# Heavy- and light-chain changes in an antibody Fv against a DnaA C-terminal domain

## The starting design and how it sits

The target is the C-terminal domain of a chromosomal replication initiator DnaA protein, known from a marine sediment metagenome. DnaA proteins start chromosome replication in bacteria. The structures and the binding effects described here are all computed, not measured, and may be wrong.

Target sequence: MTTSWIAIRPQLVLKNVAEYYGFTMAVLCSRVKYKEIVRARDAFVWLARERKSMSWPSIGRVLNKHHTTCMAAHHRAQKLIQTDPLFSQEILFIEALLEAPPAYYTAIAIH

The binder is an antibody Fv, with a heavy chain (HC) and a light chain (LC). Residues are numbered sequentially along each chain.

Starting design, HC and LC: VH: QVQLVQSGAEVRKPGASVKVSCKASGDLFKFYETSWVRQAPGQGLEWMGSIIPIFGSTAYAQKFQGRVTITADESTSTAYMELSSLRSEDTAIYYCARDLFGLIDNSSWGKGTLVTVSS VL: DIQMTQSPSTLSASIGDRVTITCRASEGIEIWLAWYQQKPGKAPKLLIYKASKLQSGAPSRFSGSGSGTDFTLTISSLQPDDFATYYCQQYYSPPQTFGGGTKLEIK

Computed backbone of the complex, before any changes:
Amino acid sequence: MTTSWIAIRPQLVLKNVAEYYGFTMAVLCSRVKYKEIVRARDAFVWLARERKSMSWPSIGRVLNKHHTTCMAAHHRAQKLIQTDPLFSQEILFIEALLEAPPAYYTAIAIH
Amino acid sequence: QVQLVQSGAEVRKPGASVKVSCKASGDLFKFYETSWVRQAPGQGLEWMGSIIPIFGSTAYAQKFQGRVTITADESTSTAYMELSSLRSEDTAIYYCARDLFGLIDNSSWGKGTLVTVSS
Amino acid sequence: DIQMTQSPSTLSASIGDRVTITCRASEGIEIWLAWYQQKPGKAPKLLIYKASKLQSGAPSRFSGSGSGTDFTLTISSLQPDDFATYYCQQYYSPPQTFGGGTKLEIK
């Protein structure tokens, strides 16, 4: 993998996930449990675990969630990847935003 | 892998406009960047501009700024390129290409649309 | 706009030769450089992206190198199918730009 996901700050991943789904980082870190917010958290946990190799406690500190909540989120995301083509595409799109050239990204004015 | 189907060949007089379409087969059109690239006979490739429907954003090469308009219709999964104030040097094959937001390793290309500008 | 200068414009070579094509950017583009192959009457086909990454399905005899402003496409042992025109493209920032092309001809 030529993309340095390790170097991408976890907060930047969270910010891009939140913005894609139409929320703030604060909402994703809150106790609100609406289906759409849970979906966004699941996407963040998937990317943090699978692309950044973050530990469950580290993911939990970013999301303000217990590490077991993060493990459950990852399990749901794993199922969604296999069963929901839209979720898979949403993950790919967020990955593309984070992997694109920074100057390209700024020139498109997408943040 | 997606199929890109472009509209048929066009003939125009100088000063007119032309609008070329690019219909994507498959799903989730709004997530992809669609770019327009032209190639005059015997010449190289020339990037004209692009659109990303989910952001409603476009980018244009400076050479074409003011003459080209790129739009998208998400309901039909179709991108459009309209070039105005046509000149003979605008005679070219116009390609559409689609990728995942600047990640060209996932790109697909249409077969091209010939636009001929002659009096 | 970022200018891409490609050389040579025409290259004659024999089957089995090692072929090198170069591309220079007018300003730094990091690794955001692609190489395309185009045959007459066909759309361009991506060979290399991120300066050095081989596209899925592209033959392993193609390799790319470079970063910043200077980039190279290499064909290790030229095959009959490789006679075509090659273009570099920067995608570091819009507007994207292509090199002028290198026509690779059989000697």

The HC covers a largely greasy helical surface. In its first loop, Leu28 and Phe31 lie against target Leu86 and Gln89, with Phe31 also reaching target Tyr20 and Phe93. Tyr32 hydrogen-bonds to target Gln89, and Glu33 to target Tyr104. Ile52, Ile54 and Phe55 of the second loop add contacts with target Tyr20, Phe93, Leu97 and Ile108. The third loop brings Leu100, Phe101 and Leu103 to the stretch from target Leu92 to Ile108. The LC holds the other edge: Trp32 covers target Ala100 and Pro101, while Tyr92, Ser93, Pro94 and Gln96 gather around target Ala103, Tyr104, Ala107 and Ile108.

## The third heavy loop and its neighbours

The first design puts phenylalanine in place of HC Leu100, and predicted binding is strongly reduced. Leu100 sits in the third loop, against target Leu92 and Ala96. With phenylalanine the model settles on no reliable placement, so there are no new contacts to compare. A plausible reason is size: the aromatic ring may be too bulky for the space leucine fills. The parent sequence stays as it was.

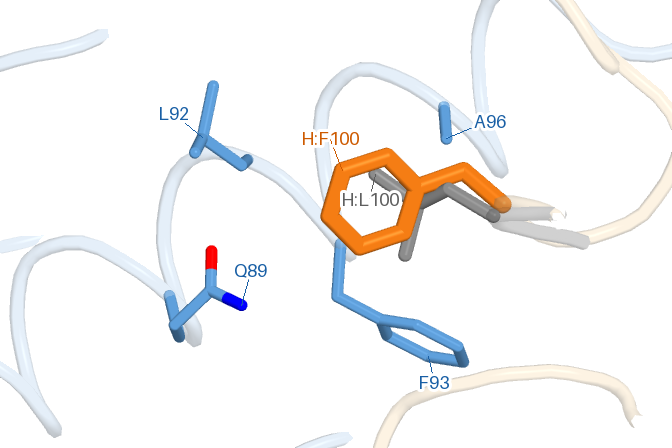
Phenylalanine (orange) in place of HC Leu100 (gray), with target Gln89, Leu92, Phe93 and Ala96 in blue. Only one of the repeated predictions is pictured each time, with dashes for its possible hydrogen bonds; the text goes by what most predictions agree on, which may be fewer bonds.

Next, phenylalanine in place of HC Leu100 is joined by isoleucine in place of HC Leu103, a residue that rests on target Ala96 and Glu99. The pair is expected to hurt badly, and again no dependable pose emerges. Since Phe100 alone does similar harm, the effect of Ile103 cannot be read from this design. Neither change is kept.

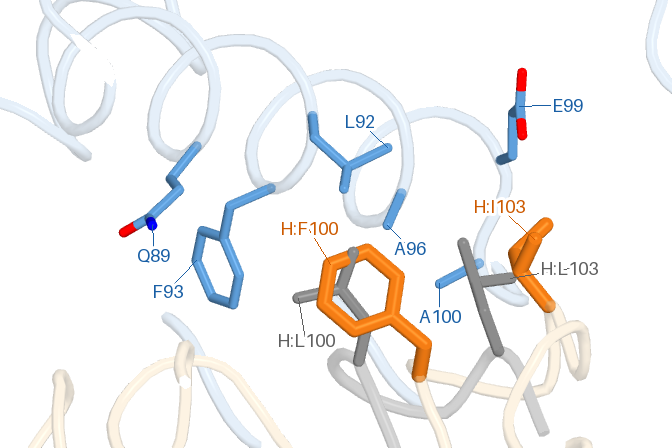
Phenylalanine in place of HC Leu100 and isoleucine in place of HC Leu103, near target Gln89, Leu92, Phe93, Ala96, Glu99 and Ala100.

Two second-loop changes follow: valine in place of HC Ile54 and alanine in place of HC Ser57. Together they are predicted to be highly deleterious. Ile54 lies against target Tyr20 and Phe93, whereas Ser57 only grazes target Ile108. The binding pose is not resolved with confidence. Valine's smaller side chain may fill the space by Tyr20 and Phe93 less well, but the two changes are not separated here. The parent sequence is unchanged.

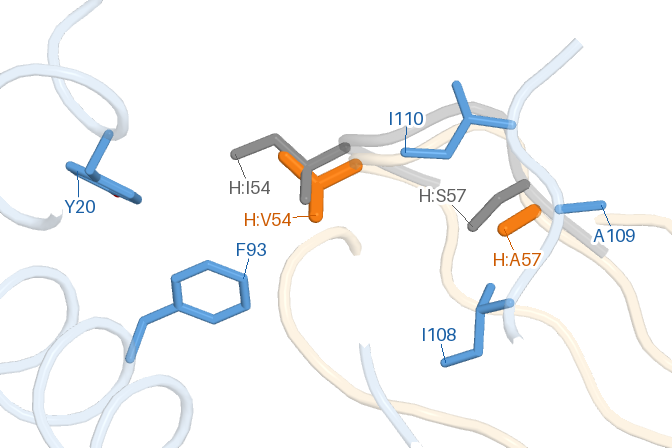
Valine in place of HC Ile54 and alanine in place of HC Ser57, near target Tyr20, Phe93, Ile108, Ala109 and Ile110.

Another design combines tryptophan in place of HC Phe31 with valine in place of HC Ile52, and predicted binding is much reduced. Phe31 touches target Tyr20, Leu86, Gln89 and Phe93; Ile52 touches target Ile108. No trustworthy arrangement replaces these contacts. Tryptophan may be too large for the site and valine too small, though either could be responsible. Both changes are dropped.

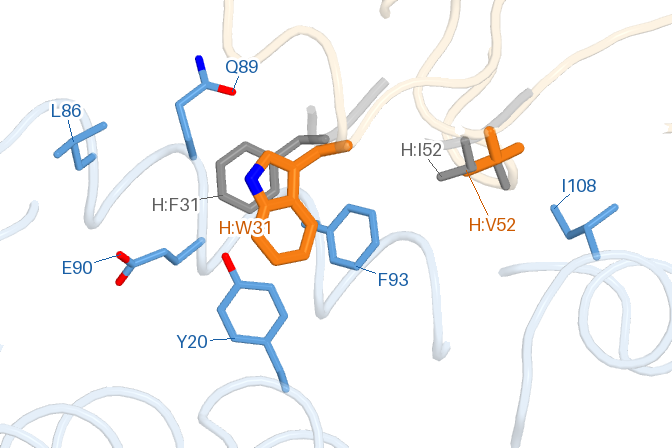
Tryptophan in place of HC Phe31 and valine in place of HC Ile52, near target Tyr20, Leu86, Gln89, Glu90, Phe93 and Ile108.

With proline in place of HC Phe101, in the third loop, predicted binding is greatly improved. Phe101 contacts target Ala96, Leu97, Ala100, Tyr105 and Ile108. Pro101 meets fewer residues, target Phe93 and Tyr105, but its backbone hydrogen-bonds to Tyr105. HC Leu103 also gains target Ala100 and LC Tyr91 gains target Pro101, while LC Gln96 loses its hydrogen bond to target Tyr104. The contact changes alone do not account for so large a gain; the smaller side chain may simply fit better. Pro101 is carried forward into the parent sequence.

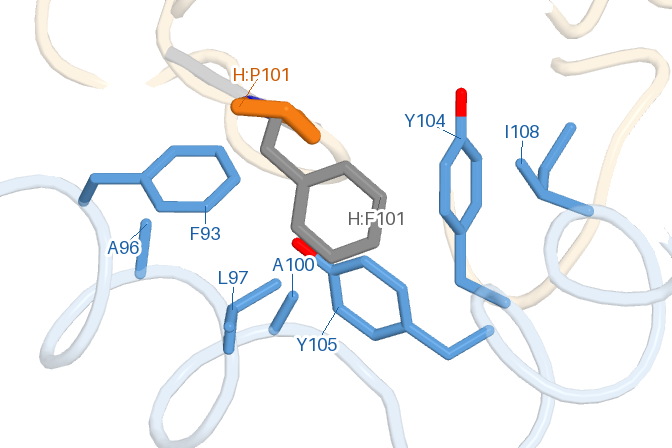
Proline in place of HC Phe101, near target Phe93, Ala96, Leu97, Ala100, Tyr104, Tyr105 and Ile108.

## The second heavy loop and the light-chain edge

Aspartate in place of HC Ser50 is predicted to be roughly neutral. Ser50 makes only slight contact with target Tyr104; Asp50 hydrogen-bonds to it. At the same time, LC Gln96 loses its packing against that same tyrosine. The new polar contact may be offset by this loss. Ser50 stays.

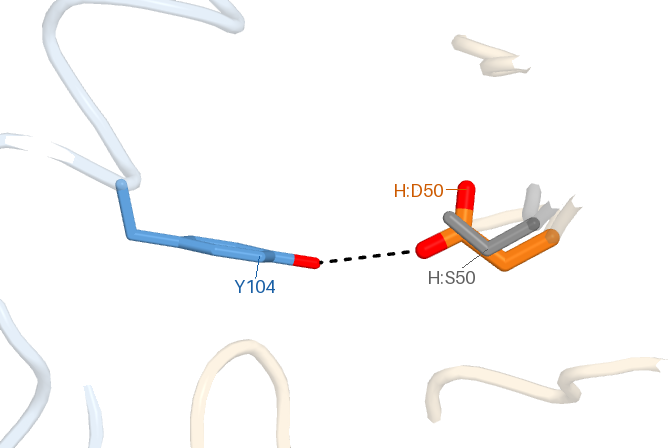
Aspartate in place of HC Ser50, near target Tyr104.

In the first LC loop, leucine in place of LC Trp32 is expected to hurt severely. Trp32 lies over target Ala100 and Pro101, and its replacement gives no confident placement. Leucine is greasy too, but smaller and not aromatic, so it probably cannot cover the same surface. Trp32 remains in the parent sequence.

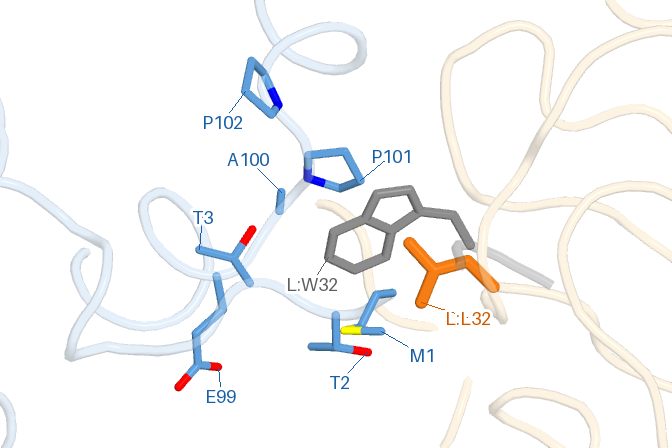
Leucine in place of LC Trp32, near target Met1, Thr2, Thr3, Glu99, Ala100, Pro101 and Pro102.

Back in the first HC loop, phenylalanine in place of HC Leu28 is paired with lysine in place of HC Tyr32, and predicted binding is essentially unchanged. Phe28 extends its reach from target Gln89 to Pro85 and Leu86 as well. Lys32, however, gives up the hydrogen bond and most of the contact that Tyr32 makes with Gln89. A gain at one position may be cancelling a loss at the other. Neither is carried forward.

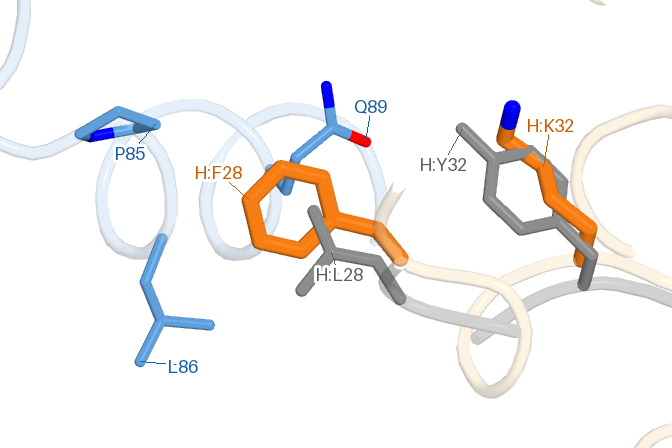
Phenylalanine in place of HC Leu28 and lysine in place of HC Tyr32, near target Pro85, Leu86 and Gln89.

Leucine in place of HC Ile52 and alanine in place of HC Ser57 are then made together, and the pair is predicted to be beneficial. All the direct contacts are light: Ile52 brushes target Ile108, while Leu52 brushes target Phe93 and Tyr104; Ala57 stays near Ile108 and also reaches Ala109. Elsewhere, LC Ile31 gains target Met1 and LC Ser93 gains target Ala103, but LC Tyr91 and Gln96 lose contacts. These mixed shifts do not clearly explain the gain, nor show which change matters. Both enter the parent sequence.

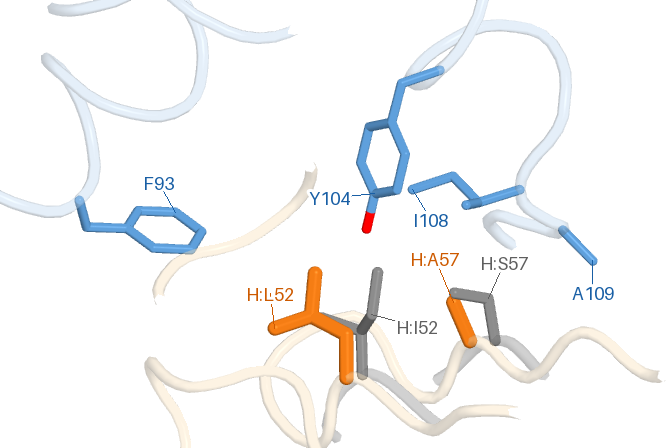
Leucine in place of HC Ile52 and alanine in place of HC Ser57, near target Phe93, Tyr104, Ile108 and Ala109.

Lysine in place of LC Ile31 leaves predicted binding about the same. Ile31 rests on target Met1, and Lys31 finds no lasting contact. HC Phe55 also loses target Ile110, and LC Lys53 loses target Thr2. These peripheral contacts therefore seem to contribute little. Ile31 is retained.

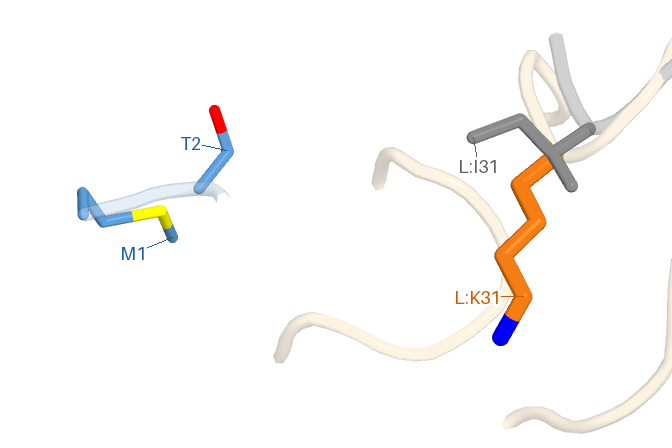
Lysine in place of LC Ile31, near target Met1 and Thr2.

## The first heavy loop and residues around it

Tyrosine in place of HC Phe31 comes with glutamine in place of LC Tyr92, and predicted binding is reduced. Tyr31 keeps most of the packing of Phe31 and adds a hydrogen bond to target Tyr20, but loses target Glu90. Gln92 keeps both the contact with target Ala103 and the backbone-to-backbone hydrogen bond with target Tyr104. The contacts thus give no clear cause, and the changes are not separated. The parent sequence keeps Phe31 and Tyr92.

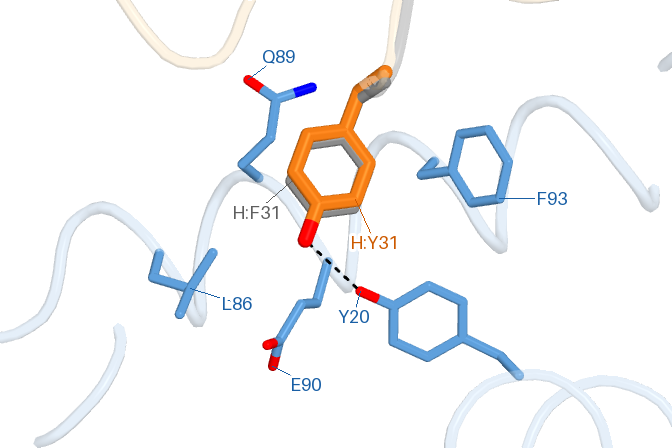
Tyrosine in place of HC Phe31, near target Tyr20, Leu86, Gln89, Glu90 and Phe93.

Leucine in place of HC Phe31, made alone, is also expected to hurt. Where Phe31 touches target Tyr20, Leu86, Gln89, Glu90 and Phe93, Leu31 holds only Phe93. HC Tyr32 also loses its packing on target Gln89, and new contacts from HC Leu28 and Leu100 do not make up the difference. The likely reason is that leucine is smaller and lacks the flat aromatic ring. Phe31 stays.

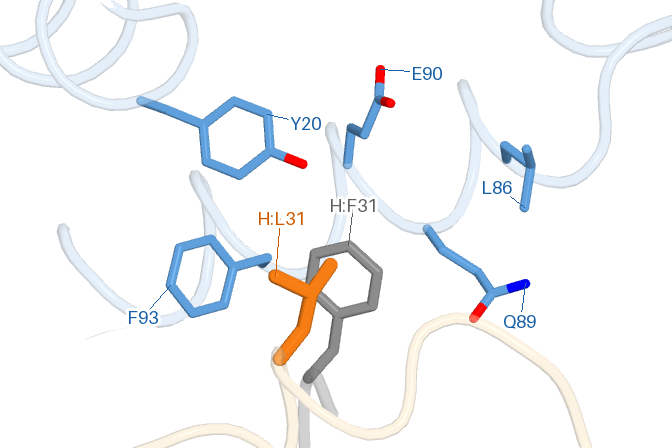
Leucine in place of HC Phe31, near target Tyr20, Leu86, Gln89, Glu90 and Phe93.

Glutamate in place of HC Asp99, near the start of the third loop, is predicted to be deleterious. Neither residue has a steady contact with the target, so any effect must be indirect. HC Leu100 loses target Leu92, Leu103 loses target Ala100, and Phe55 loses target Ile110. The longer acidic side chain may disturb the neighbouring loop. Asp99 is kept.

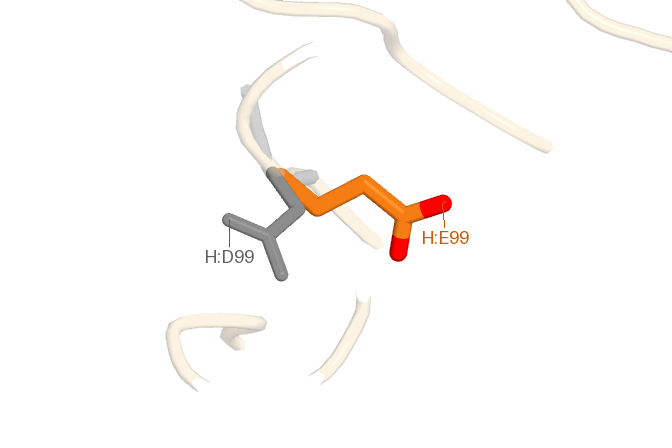
Glutamate in place of HC Asp99, with no target residue close enough to be drawn.

In the third LC loop, isoleucine in place of LC Tyr91 strongly reduces predicted binding. Both side chains only skim target Pro101. The larger shifts lie elsewhere: HC Leu103 loses target Ala96 and Glu99, and HC Phe31 loses target Glu90. Losing an aromatic, polar side chain may unsettle the surroundings, but the direct contacts do not show how. Tyr91 remains.

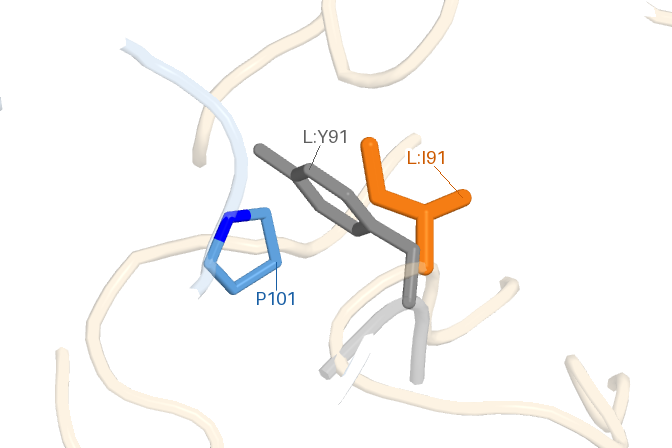
Isoleucine in place of LC Tyr91, near target Pro101.

Phenylalanine in place of HC Leu28 is now made without a change at Tyr32, and it is predicted to be beneficial. Leu28 touches only target Gln89, while Phe28 also covers target Pro85 and Leu86. HC Phe55 gains target Ile108, against small losses from HC Phe31, LC Lys53 and LC Pro94. The larger aromatic side chain probably covers more of this greasy patch. Phe28 joins the parent sequence.

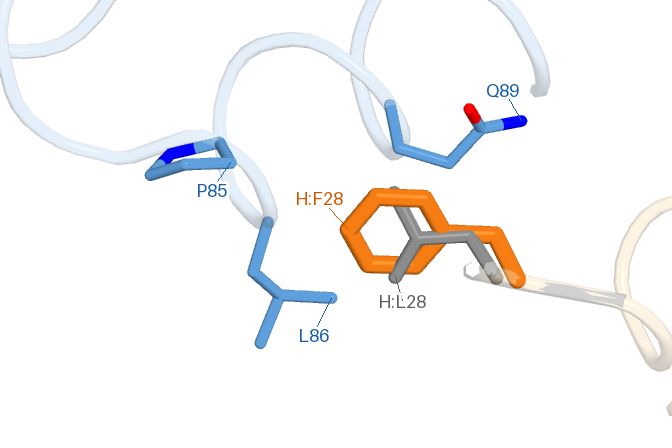
Phenylalanine in place of HC Leu28, near target Pro85, Leu86 and Gln89.

## Where the loops meet Tyr104 and Phe93

Valine in place of HC Glu33 is combined with phenylalanine in place of HC Gly102, and predicted binding is reduced. Glu33 hydrogen-bonds to target Tyr104; Val33 has no steady contact. Phe102 does gain packing on target Ala100, Tyr104 and Ile108, but HC Leu100 loses target Leu92, and HC Pro101 loses target Leu97 and Tyr104. Valine cannot replace the charged, polar contact, which may explain part of the harm. Both changes are set aside.

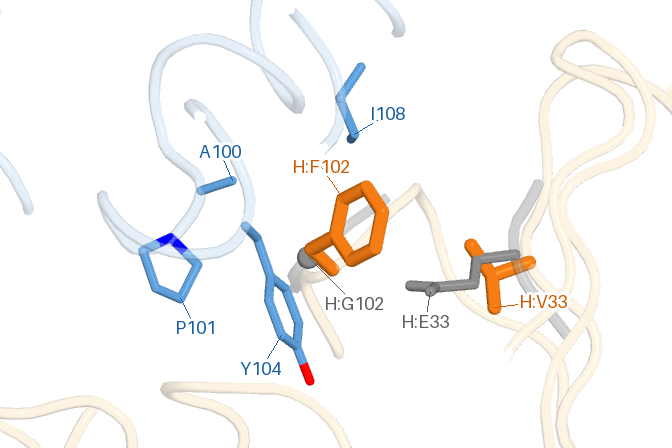
Phenylalanine in place of HC Gly102 and valine in place of HC Glu33, near target Ala100, Pro101, Tyr104 and Ile108.

Proline in place of HC Phe55 and glutamate in place of HC Leu100 are together expected to hurt. Phe55 packs against target Phe93, Leu97 and Ile108, and Pro55 keeps none of this. Glu100 retains only faint contact with target Leu92 and Ala96, where a charged side chain suits the greasy surroundings poorly. Either change could plausibly do harm, and the design does not divide the blame. Phe55 and Leu100 stay.

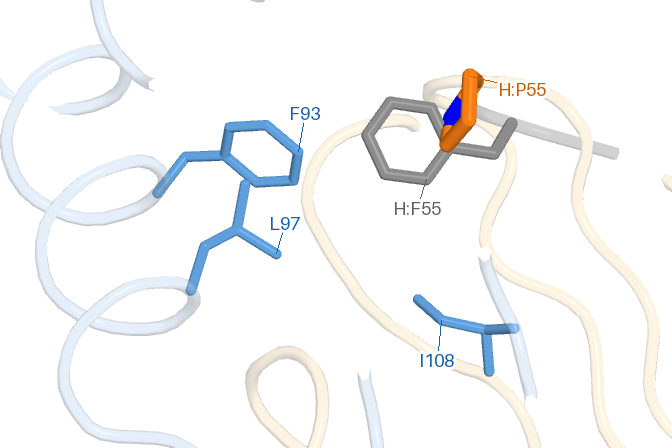
Proline in place of HC Phe55, near target Phe93, Leu97 and Ile108.

Lysine in place of HC Gly102 is made with phenylalanine in place of LC Tyr91, and the pair is predicted to be highly deleterious. Lys102 only grazes target Ala100, and Phe91 shifts its slight contact from target Pro101 to Tyr104. Larger losses appear nearby: HC Glu33 no longer packs on target Tyr104, HC Phe55 loses Ile108, and HC Leu100 loses Leu92. The cause cannot be assigned to one change. The parent sequence is not altered.

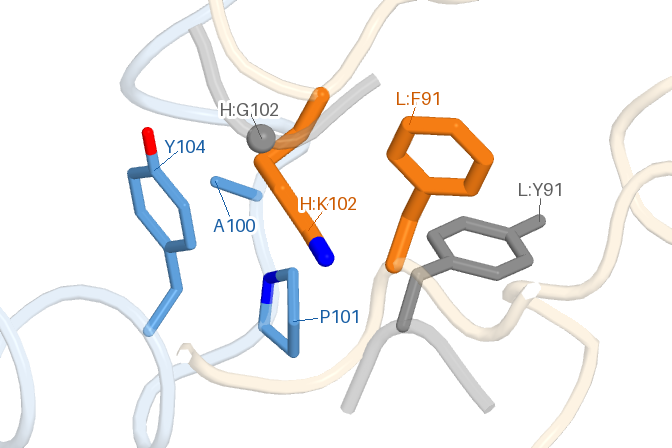
Lysine in place of HC Gly102 and phenylalanine in place of LC Tyr91, near target Ala100, Pro101 and Tyr104.

The best design overall is therefore the parent sequence with Phe28, Leu52, Ala57 and Pro101 in the HC and an unchanged LC. Its predicted binding is far better than that of the starting design, and its modelled interface is confident.

Final design, HC and LC: VH: QVQLVQSGAEVRKPGASVKVSCKASGDFFKFYETSWVRQAPGQGLEWMGSILPIFGATAYAQKFQGRVTITADESTSTAYMELSSLRSEDTAIYYCARDLPGLIDNSSWGKGTLVTVSS VL: DIQMTQSPSTLSASIGDRVTITCRASEGIEIWLAWYQQKPGKAPKLLIYKASKLQSGAPSRFSGSGSGTDFTLTISSLQPDDFATYYCQQYYSPPQTFGGGTKLEIK

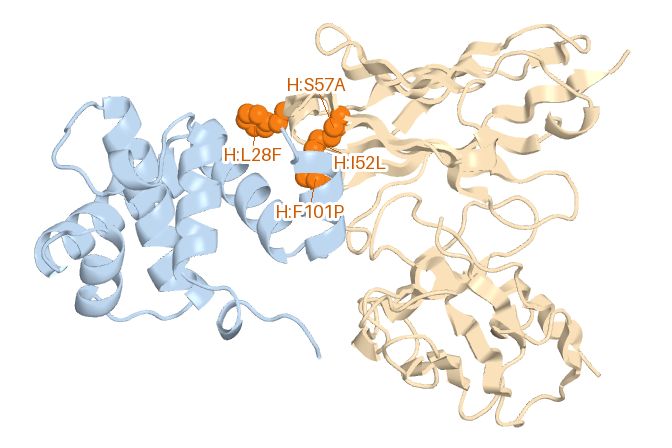
The whole final complex, with the target in pale blue, the binder in pale orange, and the side chains that differ from the start as orange spheres.

## What this target wants from a binder

The predictions favor a greasy, well-fitted HC surface against the target's helices. At HC 28 and 31 they favor phenylalanine. Phe28 helps when made alone, and leucine at 31 hurts alone; tyrosine and tryptophan at 31 also fare worse, but each came with a second change. At HC 100, leucine is preferred: phenylalanine alone is strongly disfavored, and glutamate fails alongside Pro55. Proline at HC 101 gives the largest predicted gain.

In the second HC loop, keeping Ile54 and Phe55 is the safer course, although neither was tested alone. Leu52 and Ala57 help as a pair, with their separate shares unknown. Polar contacts have a place at the edges, where Tyr32 meets target Gln89 and Glu33 meets target Tyr104. More of them is not automatically better, as the neutral Asp50 shows.

On the LC, the predictions favor tryptophan at 32 over target Ala100 and Pro101, and tyrosine at 91 even though it touches the target only lightly. LC 31 appears tolerant. What to avoid is shrinking the large aromatic residues at HC 31 and LC 32, putting charge or extra bulk at HC 100, and, more tentatively, replacing HC Gly102. HC Asp99 is also best left alone, a reminder that a residue without target contacts can still matter.